# Side-chain edits in a minibinder against a DUF4367 domain protein

The target is a DUF4367 domain-containing protein from Gammaproteobacteria.

Target sequence: MYIFKLESKYRFMPILILLLAMSIISPSTYASSIEQWSTETEIDDFTDEKRVFSYINSETGRKGSFIYVGCFPGKTFELRISTGRYIGDKELYLRNVRYRIDKDEAKATTMSPTNKRFVYSNDKSSNFLYGLMNGSSTVLVELTSYDYDTSKSRFSLKGSTKAVQAVLDACN

Starting binder: MELTDEEIVDKVLDIIFDVDDDDEAFEKVRELLEELLEENPDSDSRAFLEALLQGAEAGNTAFFEAVTLYYFLMIESRR

Predicted structure:
Amino acid sequence: MYIFKLESKYRFMPILILLLAMSIISPSTYASSIEQWSTETEIDDFTDEKRVFSYINSETGRKGSFIYVGCFPGKTFELRISTGRYIGDKELYLRNVRYRIDKDEAKATTMSPTNKRFVYSNDKSSNFLYGLMNGSSTVLVELTSYDYDTSKSRFSLKGSTKAVQAVLDACN
Amino acid sequence: MELTDEEIVDKVLDIIFDVDDDDEAFEKVRELLEELLEENPDSDSRAFLEALLQGAEAGNTAFFEAVTLYYFLMIESRR
């Protein structure tokens, strides 16, 4: 049997292969996972540096919808959001983000765009992030593109407190 | 010009974001991957293309989320 060796640019290839295999073999198990926040932890065998990331997909949102939070080597925190729609590639201009935790009053913020598809933030102290941790049911997120189109996705907050805390703990 | 995993995933993401109908999106992804395999027979990304094609052939919508998450993981590898 030939063993495929992973190089640094392919170090997450086994994770992708596993996710694809799980979706083929056990779709109901994967579907349960996407309605609840998931956390992945990896330790670099040579440096003992932890990488922790947590994410949720939207069951009712357009394909490509997610919220992702991660702590990368060097204590680099990152939050990313996609609604599965383009937000444009004008990277010098912030995007409007509206959000609503559970049935609370809607709030607004701004985030930087990346890759024409996603907004991101490096702020591990934001009100949005603490809303994800303290909410109990759902978050509704609306992104406004550079061309003023809006798109919305709703995400479960099931398991969000533990999932987000794990990332914050790794990044302290 | 060498085909990279990043270019492959970016092309798949464009289909995911452009095509609303899931069955049409899967069809276009399969066509893309088959064309890339044919055009790049000696690519270092051949195993990656084949894994993606197998996932797209299965037709489970979890494929779309898996590809999107893989894109984020590749950004990490550039730090």

None of these binders has been made or assayed; all structures and effects on binding are computed.

## 1. L13M

L13, in the binder's first helix, rests against target R117. With methionine in its place, the mutant is predicted to bind better and becomes the best design so far. M13 keeps the contact, while the binder resettles and its Y71 gains a hydrogen bond to R117. The flexible, unbranched side chain may fit more easily along the arginine.

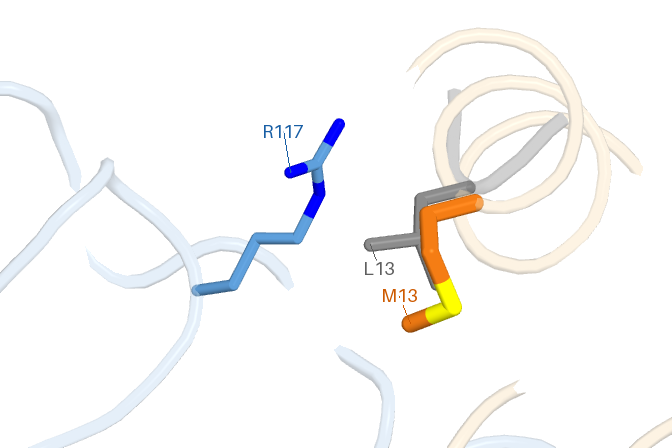
L13M beside target R117, with the old side chain in gray, the new one in orange and target residues in blue. These views use one predicted model apiece and draw its polar contacts as dashes; only those that persist from model to model count as bonds in the text.

## 2. L52T

L52, in the binder's third helix, only grazes target L20. The predicted effect of threonine is strongly negative. T52 has no lasting contact with the target, and the binder moves, separating its D18 from target Y86. Since leucine contributes so little directly, its role is probably to support the binder's fold.

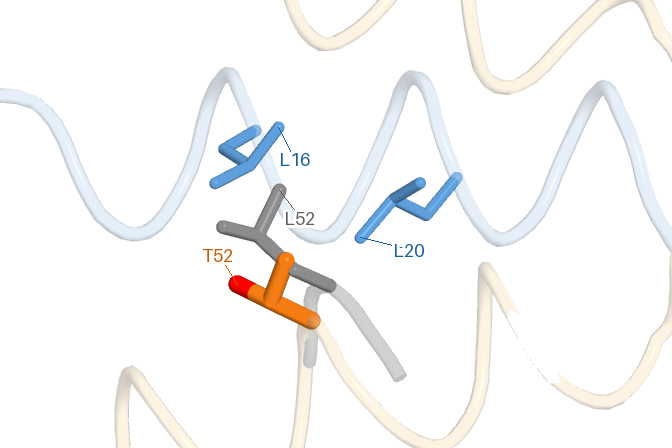
L52T with target L16 and L20.

## 3. E76M

Binder E76, in the C-terminal loop, hydrogen-bonds through its backbone to target R80. The modelled interaction gets much weaker with methionine, and the mutant cannot be placed reliably on the target. Methionine could make the same backbone bond, so that contact does not explain the result. The negative charge may matter near the target's arginines.

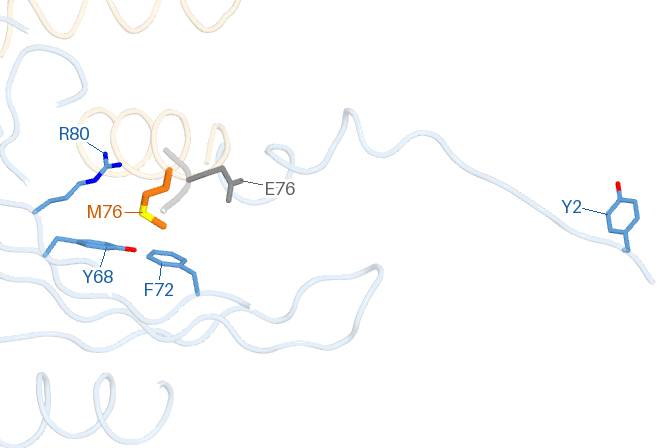
E76M with target Y2, Y68, F72 and R80.

## 4. D5T

D5 lies at the start of the binder's first helix and makes no consistent target contact. Threonine here is predicted to destabilize the complex. T5 brushes target K9, while the binder's distant tail loses hydrogen bonds to target N122 and T76. The link is unclear, although aspartate generally suits the beginning of a helix.

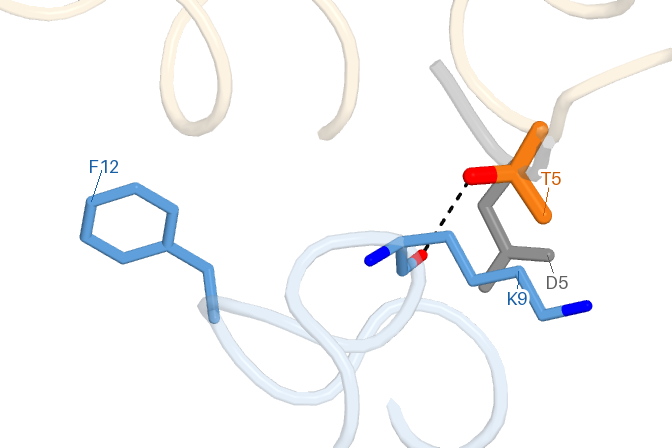
D5T with target K9 and F12.

## 5. L52V

Valine now replaces binder L52, the leucine at the fringe of target L20. This mutant is predicted to bind far worse, and no dependable binding arrangement emerges. Valine is nonpolar, so polarity alone cannot account for the results here. Both valine and threonine are shorter than leucine and branched at the β-carbon, which may loosen the binder's core or strain its helix.

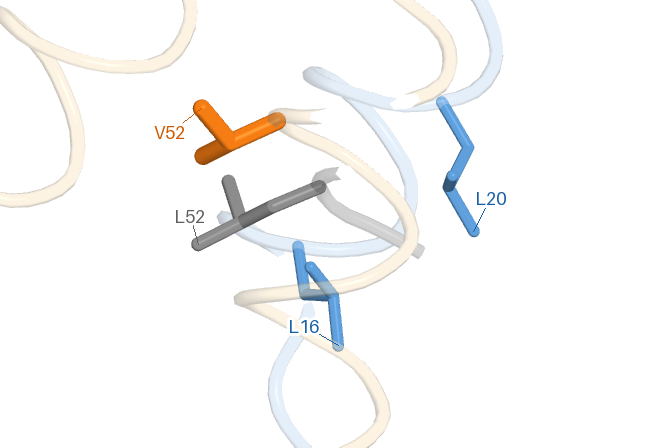
L52V with target L16 and L20.

## 6. A66W

A66, in the binder's fourth helix, sits against target L19. The predicted effect of tryptophan is negative. W66 makes only glancing contact with target Y30, and the binder repositions, taking its F63, L69 and Y70 away from target L20, F66 and L16, respectively. The large, rigid ring seems to displace its neighbors while adding little itself.

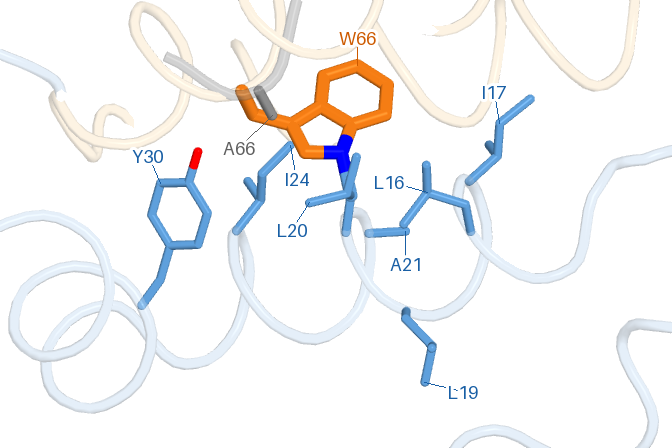
A66W with nearby target residues, including L19, L20 and Y30.

## 7. F48W and Y70I

Binder F48 touches target M13 and L16, and binder Y70 touches target F12 and L16, all in the target's hydrophobic N-terminal stretch. Together, the edits leave predicted binding about the same, and they are not kept. W48 retains L16, while I70 merely skims target I15. These contacts may count for little, though the two edits could also offset each other.

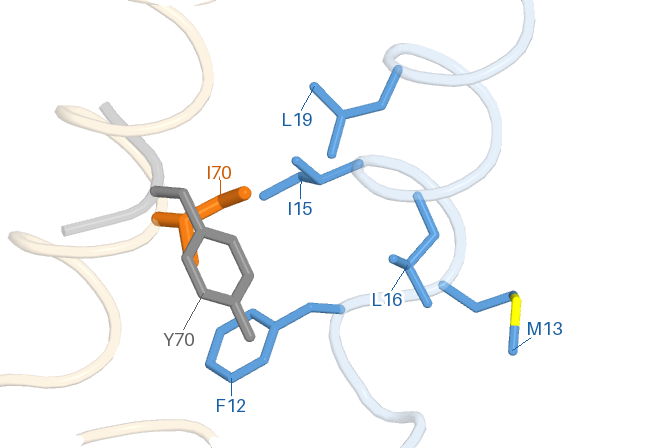
Y70I with target F12, M13, I15, L16 and L19.

## 8. D18N and F48Y

D18, at the end of the binder's first helix, lies against target Y86 and hydrogen-bonds to it; binder F48 meets target M13 and L16. The pair of edits is predicted to destabilize the complex greatly, leaving no trustworthy model of it. Removing the charge could weaken the bond to Y86, or the new hydroxyl could sit badly among nonpolar groups. Neither edit is tested alone.

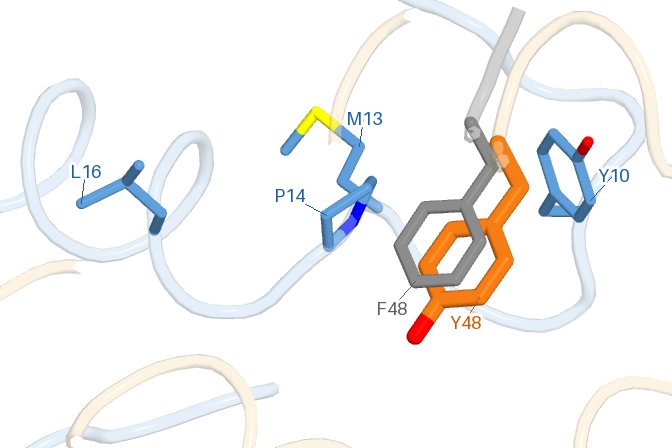
F48Y with target Y10, M13, P14 and L16.

## 9. S77Y

S77, in the binder's tail, nestles against target F72 and T76. Tyrosine makes the modelled interaction much weaker. Y77 reaches instead to target F12 and hydrogen-bonds to target R11, while the tail loses backbone hydrogen bonds to target R80 and E78. A small residue probably lets the tail stay close to the target's strand.

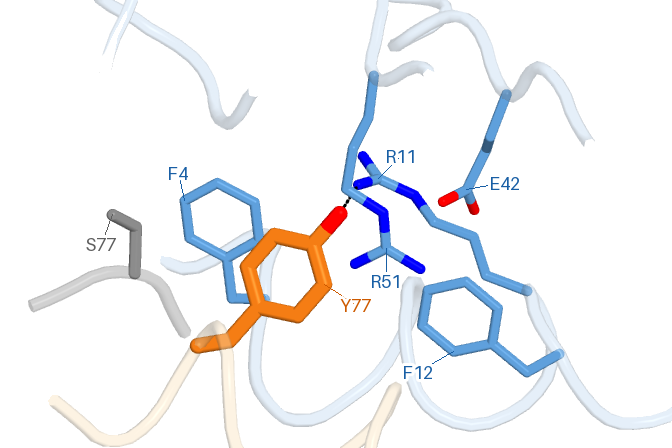
S77Y with target F4, R11, F12, E42 and R51, the old binder superimposed on the new pose.

## 10. I75L

Binder I75 contacts target R80 and F118 and makes a backbone hydrogen bond to R80. The leucine mutant is predicted to bind worse. L75 keeps only F118, and binder S77 parts from target T76. The two side chains are isomers, so shape is the likely cause: isoleucine may better hold this loop against R80.

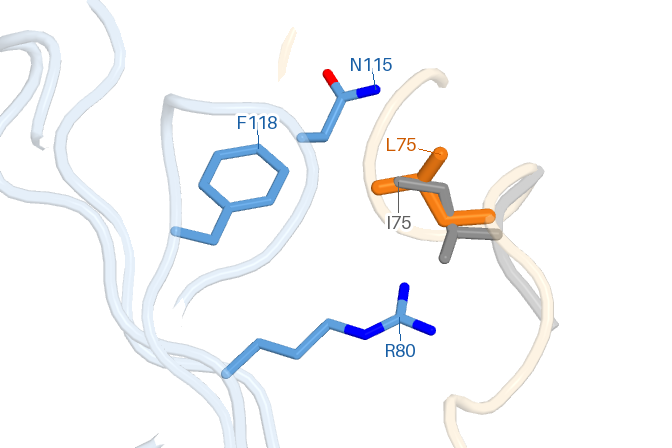
I75L with target R80, N115 and F118.

## 11. E65K

E65, in the binder's fourth helix, lies against target N57. Reversing its charge has essentially no predicted effect, and the edit is set aside. K65 keeps N57 and adds a salt bridge to target E59, while binder R79 loses a hydrogen bond to target T76. The new ion pair may do little more than repay the cost of shedding water.

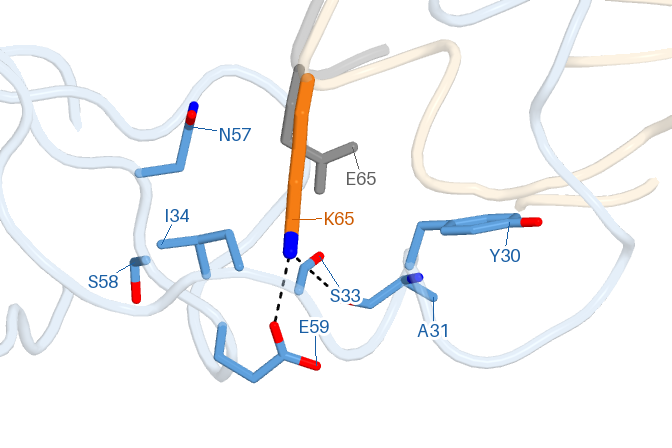
E65K with nearby target residues, including N57, S58 and E59.

## 12. L73K

L73, at the end of the binder's fourth helix, touches target I15, F53 and Y68, with a backbone hydrogen bond to target R51. Lysine is predicted to stabilize the complex, and this mutant becomes the best design so far. K73 stays against F53 and forms salt bridges with target E40 and E42. Its hydrocarbon stem apparently suits the aromatic ring while its charged tip reaches the acids. Binder contacts with target L16, L19 and L20 disappear, suggesting that they are dispensable.

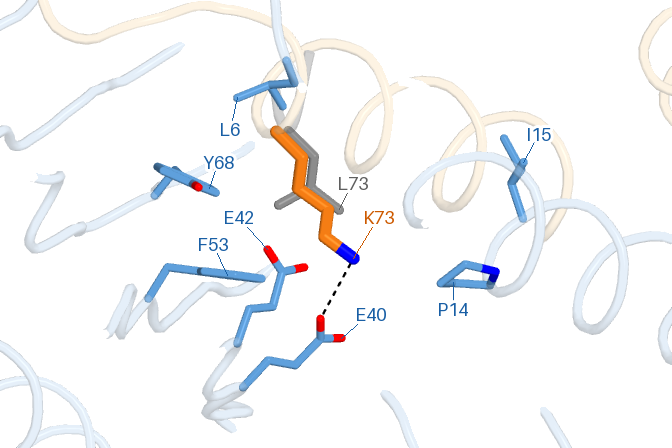
L73K with nearby target residues, including E40, E42, F53 and Y68.

## 13. A66L and T68I

In the binder's fourth helix, A66 now touches target L18, and T68 rests on target G64 and F66. The predicted effect of the two edits is positive, and both pass into the best design so far. L66 has no persistent target contact, whereas I68 covers the same residues as threonine with a more hydrophobic surface. The binder shifts, bringing its M13 and F17 onto target F118 and moving its L69 from target F66 and Y68 to F53. Improved nonpolar packing is plausible, but the credit cannot be assigned to either edit.

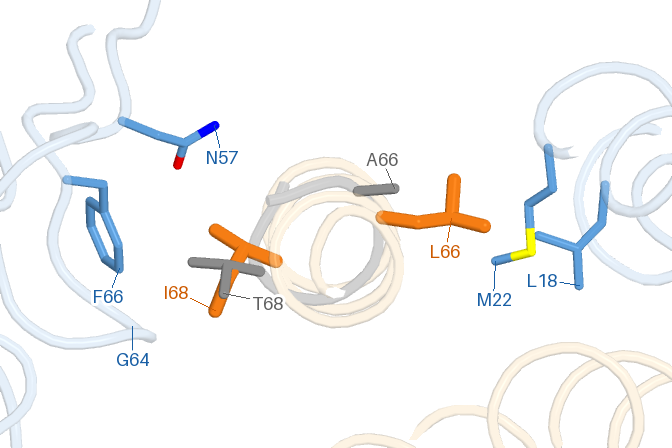
T68I and A66L with target L18, M22, N57, G64 and F66.

## 14. Y70W

In the best design so far, binder Y70 has no regular partner on the target. With tryptophan, the mutant is predicted to bind much worse. W70 engages target F12 and I15, and the binder shifts, losing the contacts of its F17 with target F118, its L69 with F53 and its Y71 with R80. New contacts with the N-terminal stretch seem a poor exchange for those on the target's strands.

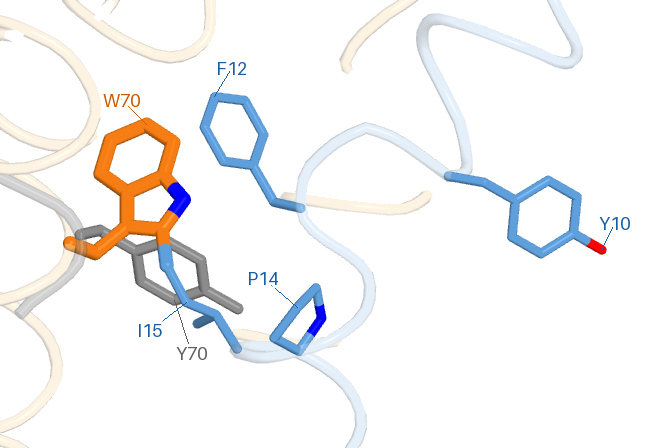
Y70W with target Y10, F12, P14 and I15.

## 15. K73N and I75V

Binder K73 pairs with target E42, leans on F53 and bonds through its backbone to R51; binder I75 contacts target Y68, F72 and R80. The modelled interaction gets far weaker with these edits. N73 hydrogen-bonds to R51 and Y68 but cannot form the salt bridge, and V75 sits against target R80 and F118. The binder moves, and its M13 and F17 leave F118. The lost charge is a plausible cause, though the smaller valine may contribute.

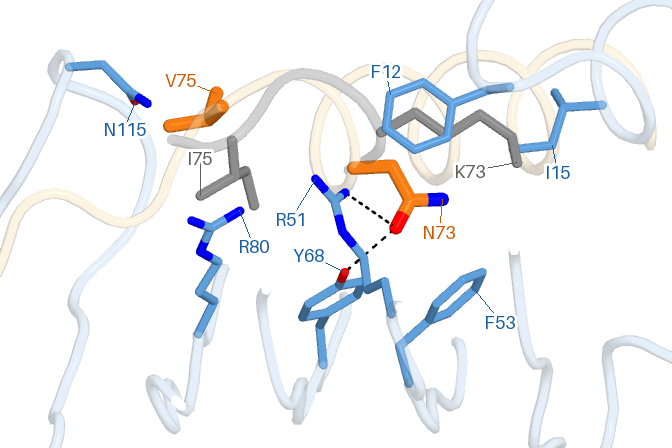
K73N and I75V with nearby target residues, including R51, F53, Y68 and R80.

## 16. A47W and A51Y

Neither A47 nor A51, both in the binder's third helix, holds a contact with the target. Two aromatic replacements have a large negative predicted effect. W47 meets target L6 and Y10, and Y51 meets target I15 and L19. Meanwhile binder M13 and F17 lose target F118, and binder L69 loses target F53. As with Y70W, added bulk toward the N-terminal stretch appears to pull the binder out of position.

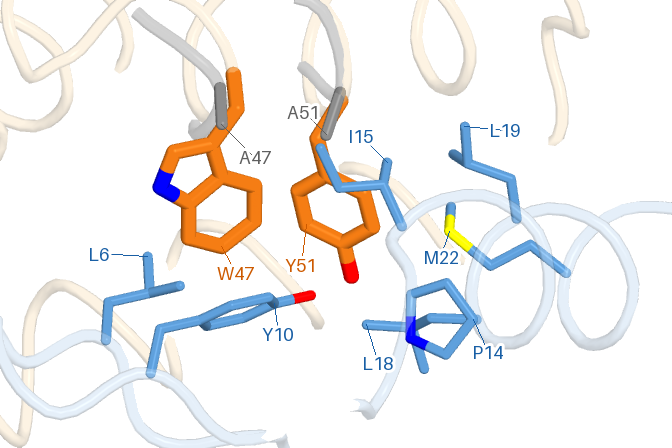
A51Y and A47W with nearby target residues, including L6, Y10, I15 and L19.

## 17. D14E and Y70T

Binder D14 hydrogen-bonds to target Y86 and forms salt bridges with target K116 and R117, while binder Y70 stays clear of the target. The double mutant is predicted to bind far worse, and its position on the target is uncertain. Glutamate preserves the charge, but its extra carbon may misalign this network. Threonine could also weaken the fourth helix, and the two effects cannot be separated.

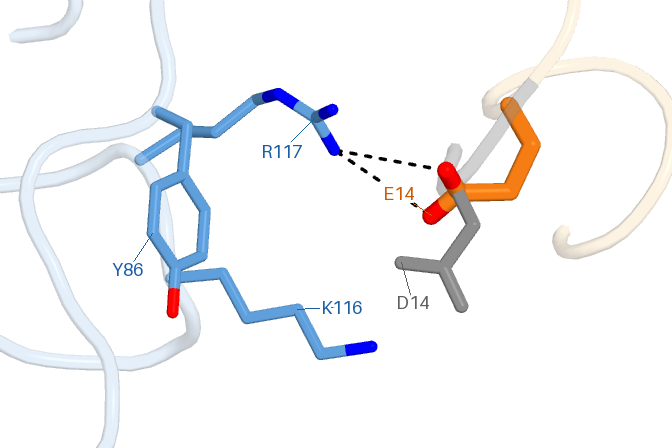
D14E with target Y86, K116 and R117.

## 18. M13L

Binder M13 now spans target R117 and F118. Restoring the original leucine is predicted to destabilize the complex greatly. L13 reaches only R117, and as the binder shifts, its F17 loses target F118, its L69 loses F53 and its Y71 loses the hydrogen bond to R80. This agrees with the first mutant and suggests that methionine's reach and flexibility help seat the binder.

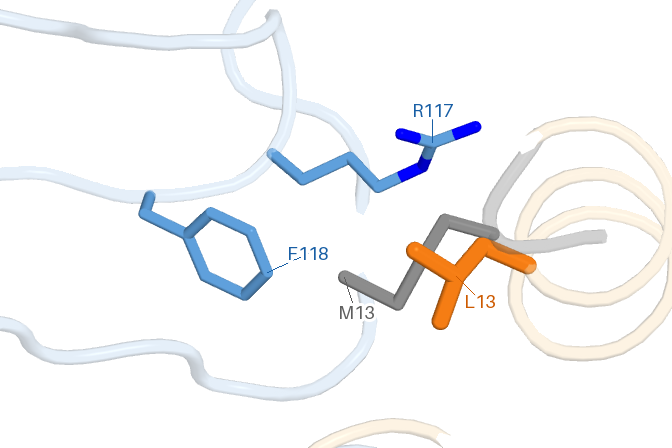
M13L with target R117 and F118.

## What the target wants from a binder

The best design overall carries L13M, A66L, T68I and L73K, and is predicted to bind far better than the starting binder, with a confidently modelled interface.

Final binder: MELTDEEIVDKVMDIIFDVDDDDEAFEKVRELLEELLEENPDSDSRAFLEALLQGAEAGNTAFFELVILYYFKMIESRR

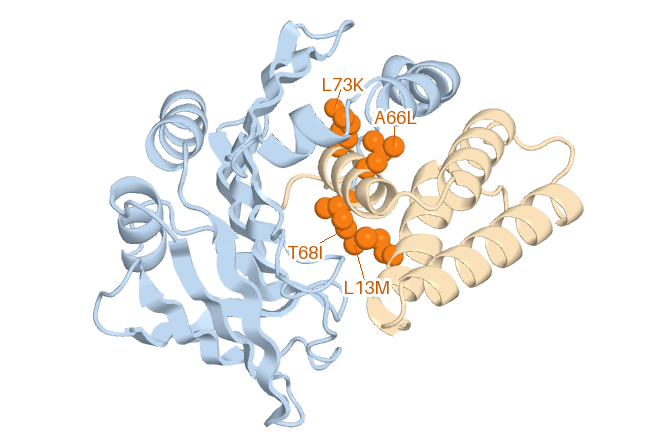
The final complex, with the target in pale blue, the binder in pale orange and the side chains that differ from the start as orange spheres.

The predictions favor an acidic first helix and adjoining turn facing the target's basic loops. Binder D10 and D14 pair with target R117, and D14 also with K116. Binder D14 and D18 hydrogen-bond to target Y86, while binder D20 and D22 meet target R62, R85 and K63. Beside these charges, a flexible methionine at binder position 13 and an aromatic F17 cover target R117 and F118.

Along the fourth helix, the favored designs lay nonpolar side chains on the target's aromatic strands: binder I68, L69 and F72 together cover target F53, Y55, F66 and Y68, and binder Y71 hydrogen-bonds to target R80. Position 73 favors lysine, long enough to cross target F53 and reach E42, whereas position 65 tolerates either charge. The tail does best with isoleucine at 75, glutamate at 76 and a small serine at 77.

The predictions disfavor short, β-branched replacements for binder L52, threonine in place of D5, and added aromatic bulk at positions 66, 70 and 77, or at 47 and 51 together. Such rings find new partners in the target's N-terminal stretch, but at the expense of contacts on the strands that carry the modelled interface.